# Side-chain recognition between a minibinder and Holliday junction resolvase

The target is Holliday junction resolvase.

Target sequence: MSNPSKAKGTAFESLVVAYLREHHNPATHRNVQMGRLDIGDIDGYYLHALEAKAEKSITLSDYIAQANREAINAGQPFGCAVVKRRMKGAADAYVVRDLATDVRLLNRLREMEFALRGVAPAAWTLIDRQHREAA

Starting minibinder sequence: MEDENLKDLLDAGKEHPKEFDKYKNELESAADELAILDEQDSDEENEKKKKELIRKILETKGKIHDFMWVNVFLKKWKEQQ

Co-folded model of the target and the binder:
Amino acid sequence: MSNPSKAKGTAFESLVVAYLREHHNPATHRNVQMGRLDIGDIDGYYLHALEAKAEKSITLSDYIAQANREAINAGQPFGCAVVKRRMKGAADAYVVRDLATDVRLLNRLREMEFALRGVAPAAWTLIDRQHREAA
Amino acid sequence: MEDENLKDLLDAGKEHPKEFDKYKNELESAADELAILDEQDSDEENEKKKKELIRKILETKGKIHDFMWVNVFLKKWKEQQ
């Protein structure tokens, strides 16, 4: 019933939360384990249900399936797993999505960039020029 | 020809005009100032101001990006669930 890997996962989750608070979203936090296991381990990873994995054996297909189910349950458009690397800090952890999810994310980013350029289009001409000159 | 995503963004802006108009005005104002500086001779103060304006434009882009995720794409995704 009780599982020691729960304690190890909690330690890794804390490291991931600390990293995300510093570099991404200061409101990042661990989800409460009681009755929230099916929405991911961490809240605050923009637009994702985030599952944290710190197991000896890495089973990507299970991690991806679980993360995608949790995204649906959490009302998030994407799911991914952050996977602990041996002897590495949180910044070096793997982030895993299936290709279809990753493509959906990239397509939405591209669509947003095209649409955004229609808001004050002269600004983007100037920015593009400055970027070329800086290179 | 009409960009469907731009139309959705502008429609969302009409529903949240205080926030959206703030970002749009910030972007347009910074771009206007940058255009003026870009036509002047380059010196240290001019280049510093241009870099600051570029930083402001990119920061405002990020805010509009977040606005679009919440008020257009995420909204549509939740409606399809």
């Amino acid at each position: 019933m009780s599982n020691p890997s729960k304690a190890k996962g909690t330690a890794f989750e804390s490291l991931v939360v600390a990293y995300l608070r510093e570099h991404h979203n200061p409101a990042t936090h661990r989800n409460v384990q009681m009755g929230r296991l099916d929405i991911g381990d961490i809240d605050g990873y923009y637009l994702h249900a985030l599952e944290a994995k710190a197991e000896k054996s890495i089973t990507l297909s299970d991690y991806i399936a679980q993360a995608n189910r949790e995204a649906i349950n959490a009302g998030q458009p994407f799911g991914c797993a952050v996977v602990k690397r041996r002897m590495k800090g949180a910044a070096d952890a793997y982030v895993v999505r299936d290709l279809a999810t990753d493509v959906r994310l990239l397509n939405r980013l591209r669509e947003m960039e095209f649409a955004l350029r229609g808001v004050a289009p002269a600004a983007w001409t100037l920015i593009d020029r400055q970027h070329r000159e800086a290179a | 020809m009409e960009d469907e995503n731009l139309k959705d963004l502008l429609d969302a802006g009409k529903e949240h005009p205080k926030e959206f108009d703030k970002y749009k005005n910030e972007l347009e104002s910074a771009a206007d100032e940058l255009a003026i500086l870009d036509e002047q001779d380059s010196d240290e103060e001019n280049e510093k101001k241009k870099k600051e304006l570029i930083r402001k434009i990119l920061e405002t882009k990020g805010k509009i990006h977040d606005f679009m995720w919440v008020n257009v794409f995420l909204k549509k995704w939740k409606e399809q669930q």

All structures and binding effects described here are predicted by computation, and none has been measured.

## The middle of helix 3

The first round makes the swap I57F in the binder's third helix, where Ile57 rests against the target's Trp124 and Ile127. The change is predicted to improve binding, and this design becomes the reference, the standard for later variants until one displaces it. Phe57 keeps both partners and also reaches the target's Ala123, so the broader ring probably covers this nonpolar patch more fully.

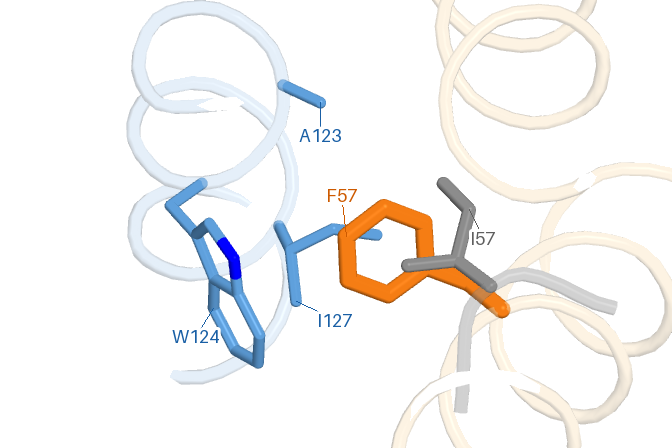
I57F beside target Ala123, Trp124 and Ile127, with the old side chain in gray, the new one in orange and target residues in blue. Only one of the repeated predictions is pictured each time, with dashes for its possible hydrogen bonds; the discussion ignores those that don't recur across predictions.

Next door, L58Q replaces a leucine that has no consistent contact with the target. The variant is inferior by the score, and Leu58 stays. The glutamine only grazes the target's Ile127 and His131, while binder Leu34 loses its contact with target Gln130. The amide seems to find no polar partner to repay the loss of a hydrophobic side chain.

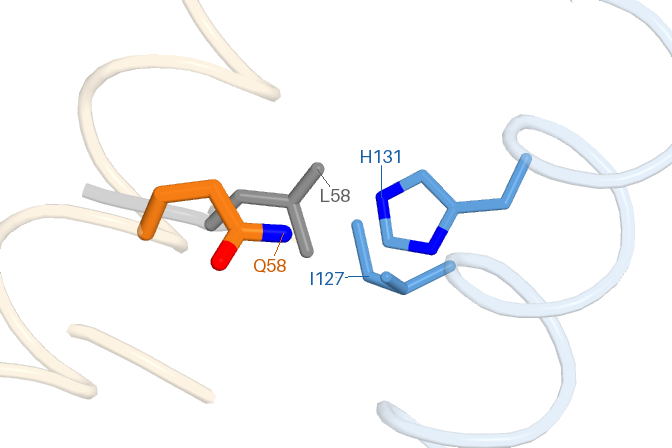
L58Q with target Ile127 and His131.

## Along helix 3 and across the bundle

Round three combines K61N and F73L. Binder Lys61 forms a salt bridge with the target's Glu113 and lies against Leu116 and Trp124, while binder Phe73 meets the target's Pro77, Phe78 and Arg108. The pair is favored by the calculation, and both swaps enter the reference.

The binder settles into a different position, with Asn61 on target Trp124 and Leu73 on target Tyr46 and Met112. The salt bridge is gone, as is a hydrogen bond from binder Asp66 to target Tyr46. Better overall seating may outweigh these losses, but neither swap can be credited alone.

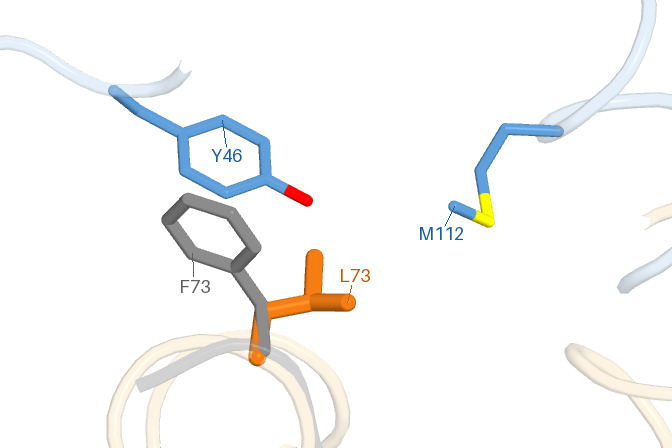
F73L with target Tyr46 and Met112, the old binder superimposed on the new pose.

The fourth round pairs E2D with F20H. Glu2, in the binder's opening loop, lies near the like-charged target Glu111, and Phe20, in helix 2, presses on target Val119. This variant underperforms badly in silico and is dropped. No reliable bound arrangement emerges. Placing a more polar ring against a valine is a plausible cause, although its effect cannot be separated from that of the shortened acid.

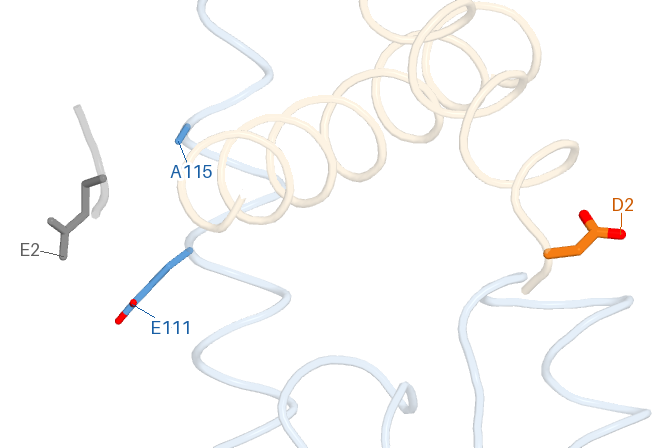
E2D near target Glu111 and Ala115, the variant superimposed on the earlier pose.

I64F enlarges a helix 3 residue that also touches the target's Val119. It is predicted to impair binding severely, so Ile64 remains. The modelled complex is too uncertain to show new contacts, but a rigid ring may be too bulky for a space that suits isoleucine.

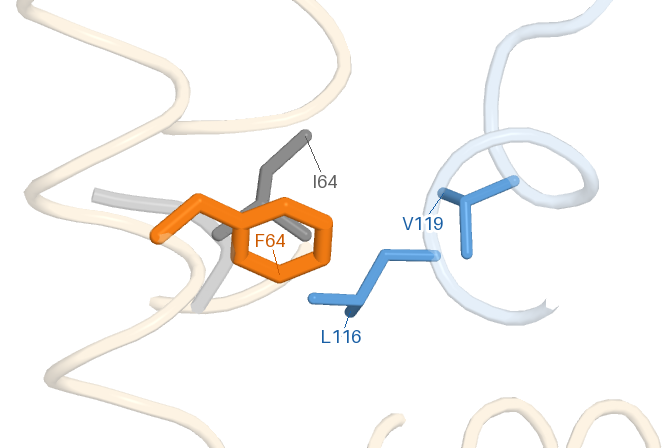
I64F with target Leu116 and Val119.

## The face of helix 2

Round six introduces E28L and A31Q together. Binder Glu28 only brushes the target's Ala120 and Ala123, and binder Ala31 sits against target Ala123 and Leu126. The calculation strongly disfavors the combination, and neither swap is kept.

Leu28 contacts target Ala120, and Gln31 hydrogen-bonds to the backbone of target Ala122 and Ala123. However, the binder moves, separating its Phe20 from target Val119 and its Leu27 from target Ala120. A longer side chain at position 31 may prise apart a close fit, though Leu28 could also contribute.

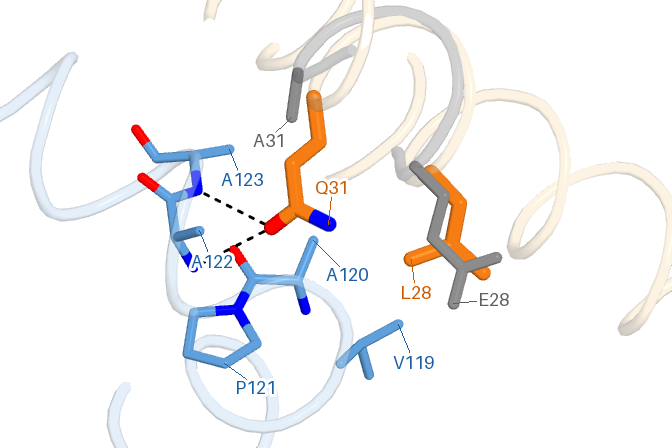
A31Q and E28L with target Val119 through Ala123, the old binder superimposed on the new pose.

## The aromatic contacts of helix 3

W77K alters the far end of helix 3, where the tryptophan lies across the target's loop residues Ala27, Asp43 and Gly44. The result is far inferior by the score, and Trp77 is retained. The variant cannot be placed on the target with confidence. Although a lysine could in principle pair with Asp43, these loops appear to prefer a broad, flat surface.

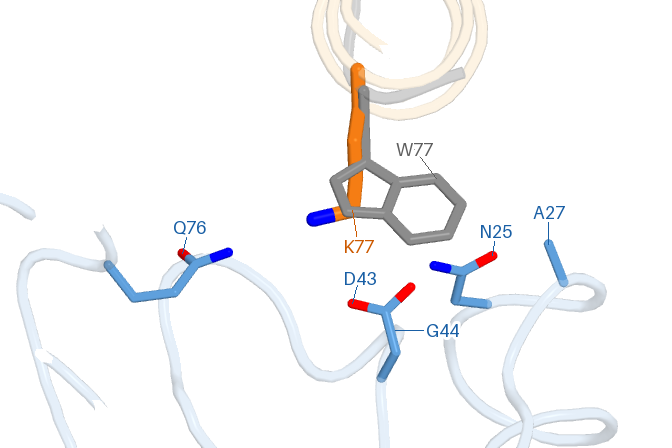
W77K among target Asn25, Ala27, Asp43, Gly44 and Gln76, overlaid on the earlier pose.

In round eight, K50L accompanies F57A. Binder Lys50 makes only glancing contact with target Gln130, whereas Phe57 covers the target's Ala123, Trp124 and Ile127. The double swap is computed to be highly unfavorable and is discarded. It yields no dependable complex. Alanine would presumably leave much of the nonpolar patch uncovered, but the share due to K50L is unknown.

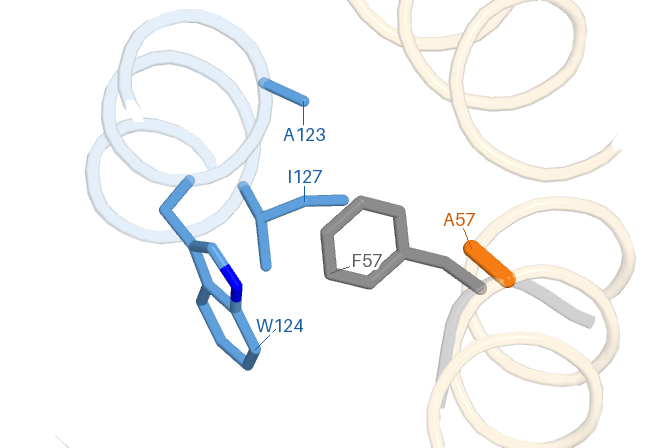
F57A with target Ala123, Trp124 and Ile127, overlaid on the earlier pose.

## Around the target's Leu116

L9Y changes a helix 1 leucine that nestles against the target's Leu116 and Val119. The swap is predicted to impair binding greatly, and the reference keeps Leu9. The variant's position on the target is unresolved. Tyrosine is longer and carries a hydroxyl, and either feature could be awkward between two aliphatic side chains.

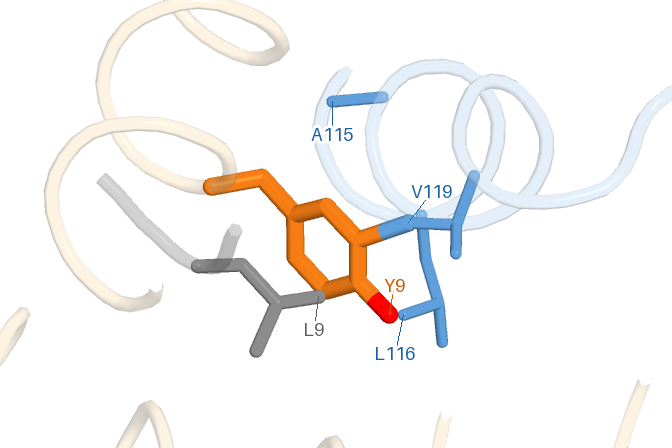
L9Y with target Ala115, Leu116 and Val119.

Round ten tests M68I on helix 3, where the methionine touches the target's Met112 and Leu116. It underperforms by a wide margin in silico, so Met68 stays. There is no trustworthy structure to explain why. Both residues are hydrophobic, which suggests a matter of shape: flexible methionine may reach where the shorter, branched isoleucine cannot.

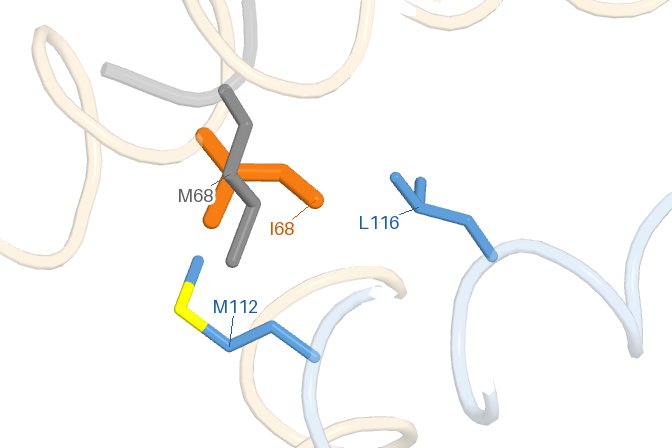
M68I with target Met112 and Leu116.

## The Trp124 patch and the region around Asn25

F57L exchanges the binder's ring on target Ala123, Trp124 and Ile127 for an aliphatic side chain. The calculation heavily disfavors it, and Phe57 is kept. No well-defined binding mode is found. Because this swap comes alone, it suggests that hydrophobicity is not enough here and that the ring's size or flatness matters.

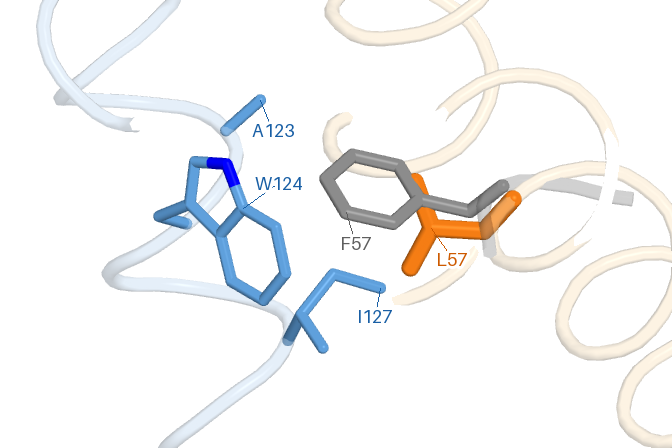
F57L with target Ala123, Trp124 and Ile127, overlaid on the earlier pose.

Round twelve combines F57I, which returns the starting residue to that same patch, with W69S. Binder Trp69 lies against the target's His24, Asn25 and Tyr46 and hydrogen-bonds to the backbone of His24. The variant is greatly inferior by the score and is set aside. Its contacts cannot be assigned reliably. Isoleucine was already the less favored residue in round one, and serine probably adds to the cost by removing a second aromatic surface.

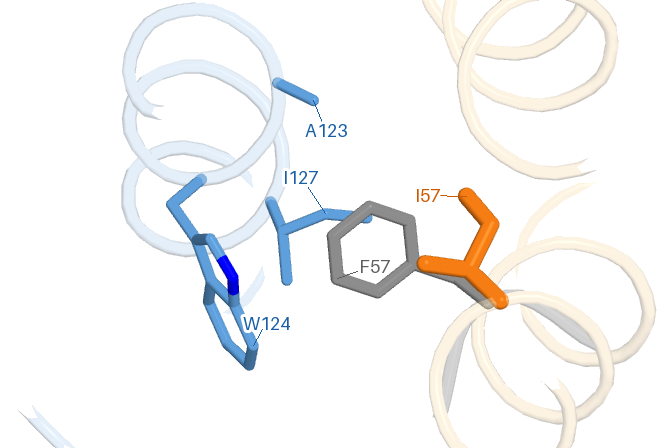
F57I with target Ala123, Trp124 and Ile127, overlaid on the earlier pose.

L74Y replaces a helix 3 leucine that rests on the target's Asn25 and Pro26. The swap is computed to be unfavorable, and Leu74 remains. Despite its size, the tyrosine merely skims target Asn25 and Ala27, and binder His65 loses touch with target Glu113. The ring seems to fit this loop less closely than leucine does.

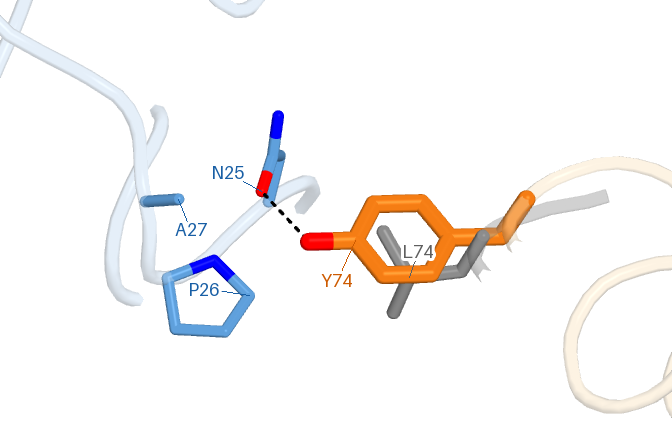
L74Y with target Asn25, Pro26 and Ala27.

## The target's surface from Glu113 to Ile127

In round fourteen, A31E alone changes the helix 2 alanine that faces target Ala123 and Leu126. It is predicted to impair binding sharply and is not adopted. Like the earlier glutamine, Glu31 hydrogen-bonds to the backbone of target Ala122 and Ala123, while the binder's Leu9, Phe20 and Lys24 all part from target Val119. Both variants at this position therefore suggest that a long side chain gains local contacts at the expense of the cluster around Val119.

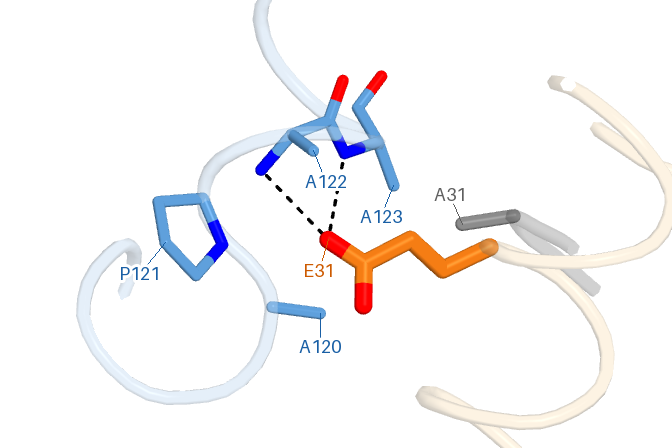
A31E with target Ala120 through Ala123, the old binder superimposed on the new pose.

The next round joins F57V to H65I, changing both the ring on the target's Trp124 patch and a histidine that leans on target Glu113. The pair is strongly disfavored by the calculation, leaving the reference as it is. No convincing docked structure results. The outcome agrees with those of the other smaller residues at position 57, though a nonpolar isoleucine beside the target's glutamate may also be costly.

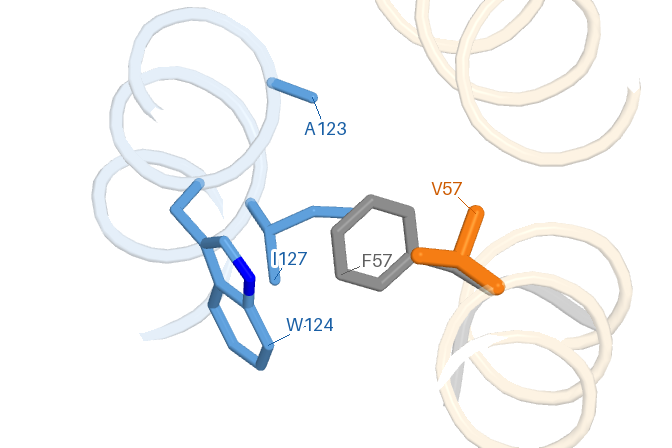
F57V with target Ala123, Trp124 and Ile127, overlaid on the earlier pose.

L10Y alters a helix 1 leucine that scarcely reaches the target's Val119. The variant underperforms severely in silico, and Leu10 is kept. Tyr10 makes only faint contact with target Gly118 and Val119, and the binder's Leu9 and Phe20 both lose their hold on Val119. Binder His65 gains a hydrogen bond to target Glu113, but this apparently does not offset the disturbed hydrophobic cluster.

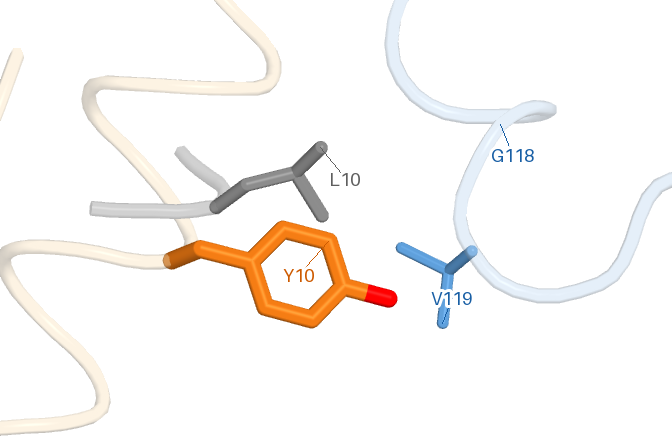
L10Y with target Gly118 and Val119.

## Helix 3 opposite Tyr46 and Glu113

Round seventeen makes the swap W69F, at the binder tryptophan that contacts target His24, Asn25 and Tyr46 and hydrogen-bonds to the His24 backbone. The variant outperforms the reference in silico and takes its place. Phe69 still meets His24 and Tyr46, without the hydrogen bond. Binder Trp77 meanwhile leaves target Ala27 and gains Tyr45, Tyr46 and Leu47. The smaller ring may let the end of the helix settle more closely while preserving aromatic contact that serine could not supply.

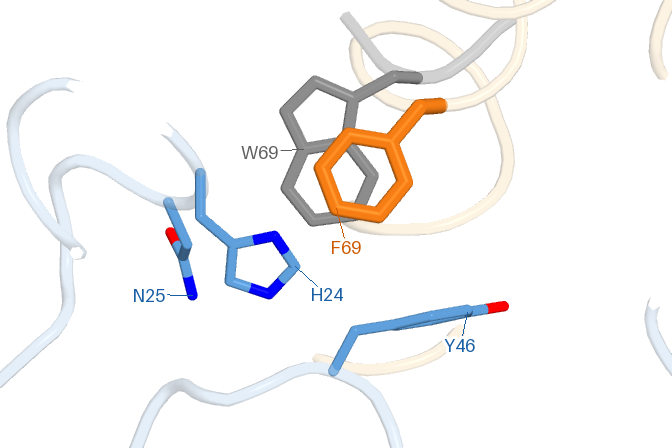
W69F with target His24, Asn25 and Tyr46.

H65R replaces a binder histidine that, in the new reference, lies against target Leu116. The swap is predicted to improve binding and is carried forward. Arg65 keeps that contact and forms a salt bridge with target Glu113, although binder Met68 no longer touches target Met112. Arginine probably suits the site because its hydrocarbon stem can rest on the leucine while its charged tip reaches the acid once paired with binder Lys61.

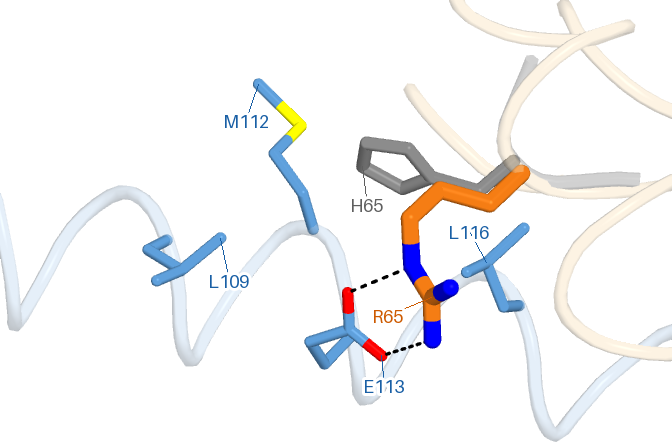
H65R with target Leu109, Met112, Glu113 and Leu116.

## The whole interface

The best design overall carries I57F, K61N, H65R, W69F and F73L. It is far superior to the starting design by the score, and its interface is predicted with confidence.

Final sequence: MEDENLKDLLDAGKEHPKEFDKYKNELESAADELAILDEQDSDEENEKKKKELIRKFLETNGKIRDFMFVNVLLKKWKEQQ

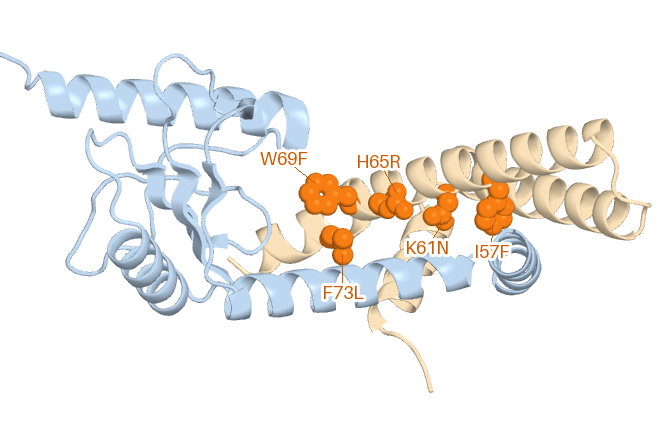
The final complex, with the target in pale blue, the binder in pale orange and the side chains that differ from the start as orange spheres.

The predictions favor a largely nonpolar binding face, with helix 3 supplying much of the contact. Against the target's Ala123, Trp124 and Ile127, they prefer phenylalanine at binder position 57 to the smaller residues tried. Around the target's Leu116 and Val119, they favor keeping the closely fitted set of Leu9, Phe20, Ile64 and Met68, with a small alanine at position 31 where helix 2 approaches target Ala123.

Toward the target's His24, Asn25 and the loop containing Tyr46, the preferred binder residues are phenylalanine at 69, leucine at 74 and tryptophan at 77. Arginine at 65 provides a favored positive charge opposite target Glu113. Asn61 and Leu73 are supported only as a pair.

The calculations argue against introducing aromatic rings at binder positions 9, 10, 64 and 74, a branched isoleucine at 68, glutamine at 58, lysine at 77 or a long polar side chain at 31. They also disfavor designs that gain hydrogen bonds while giving up hydrophobic contact around the target's Val119.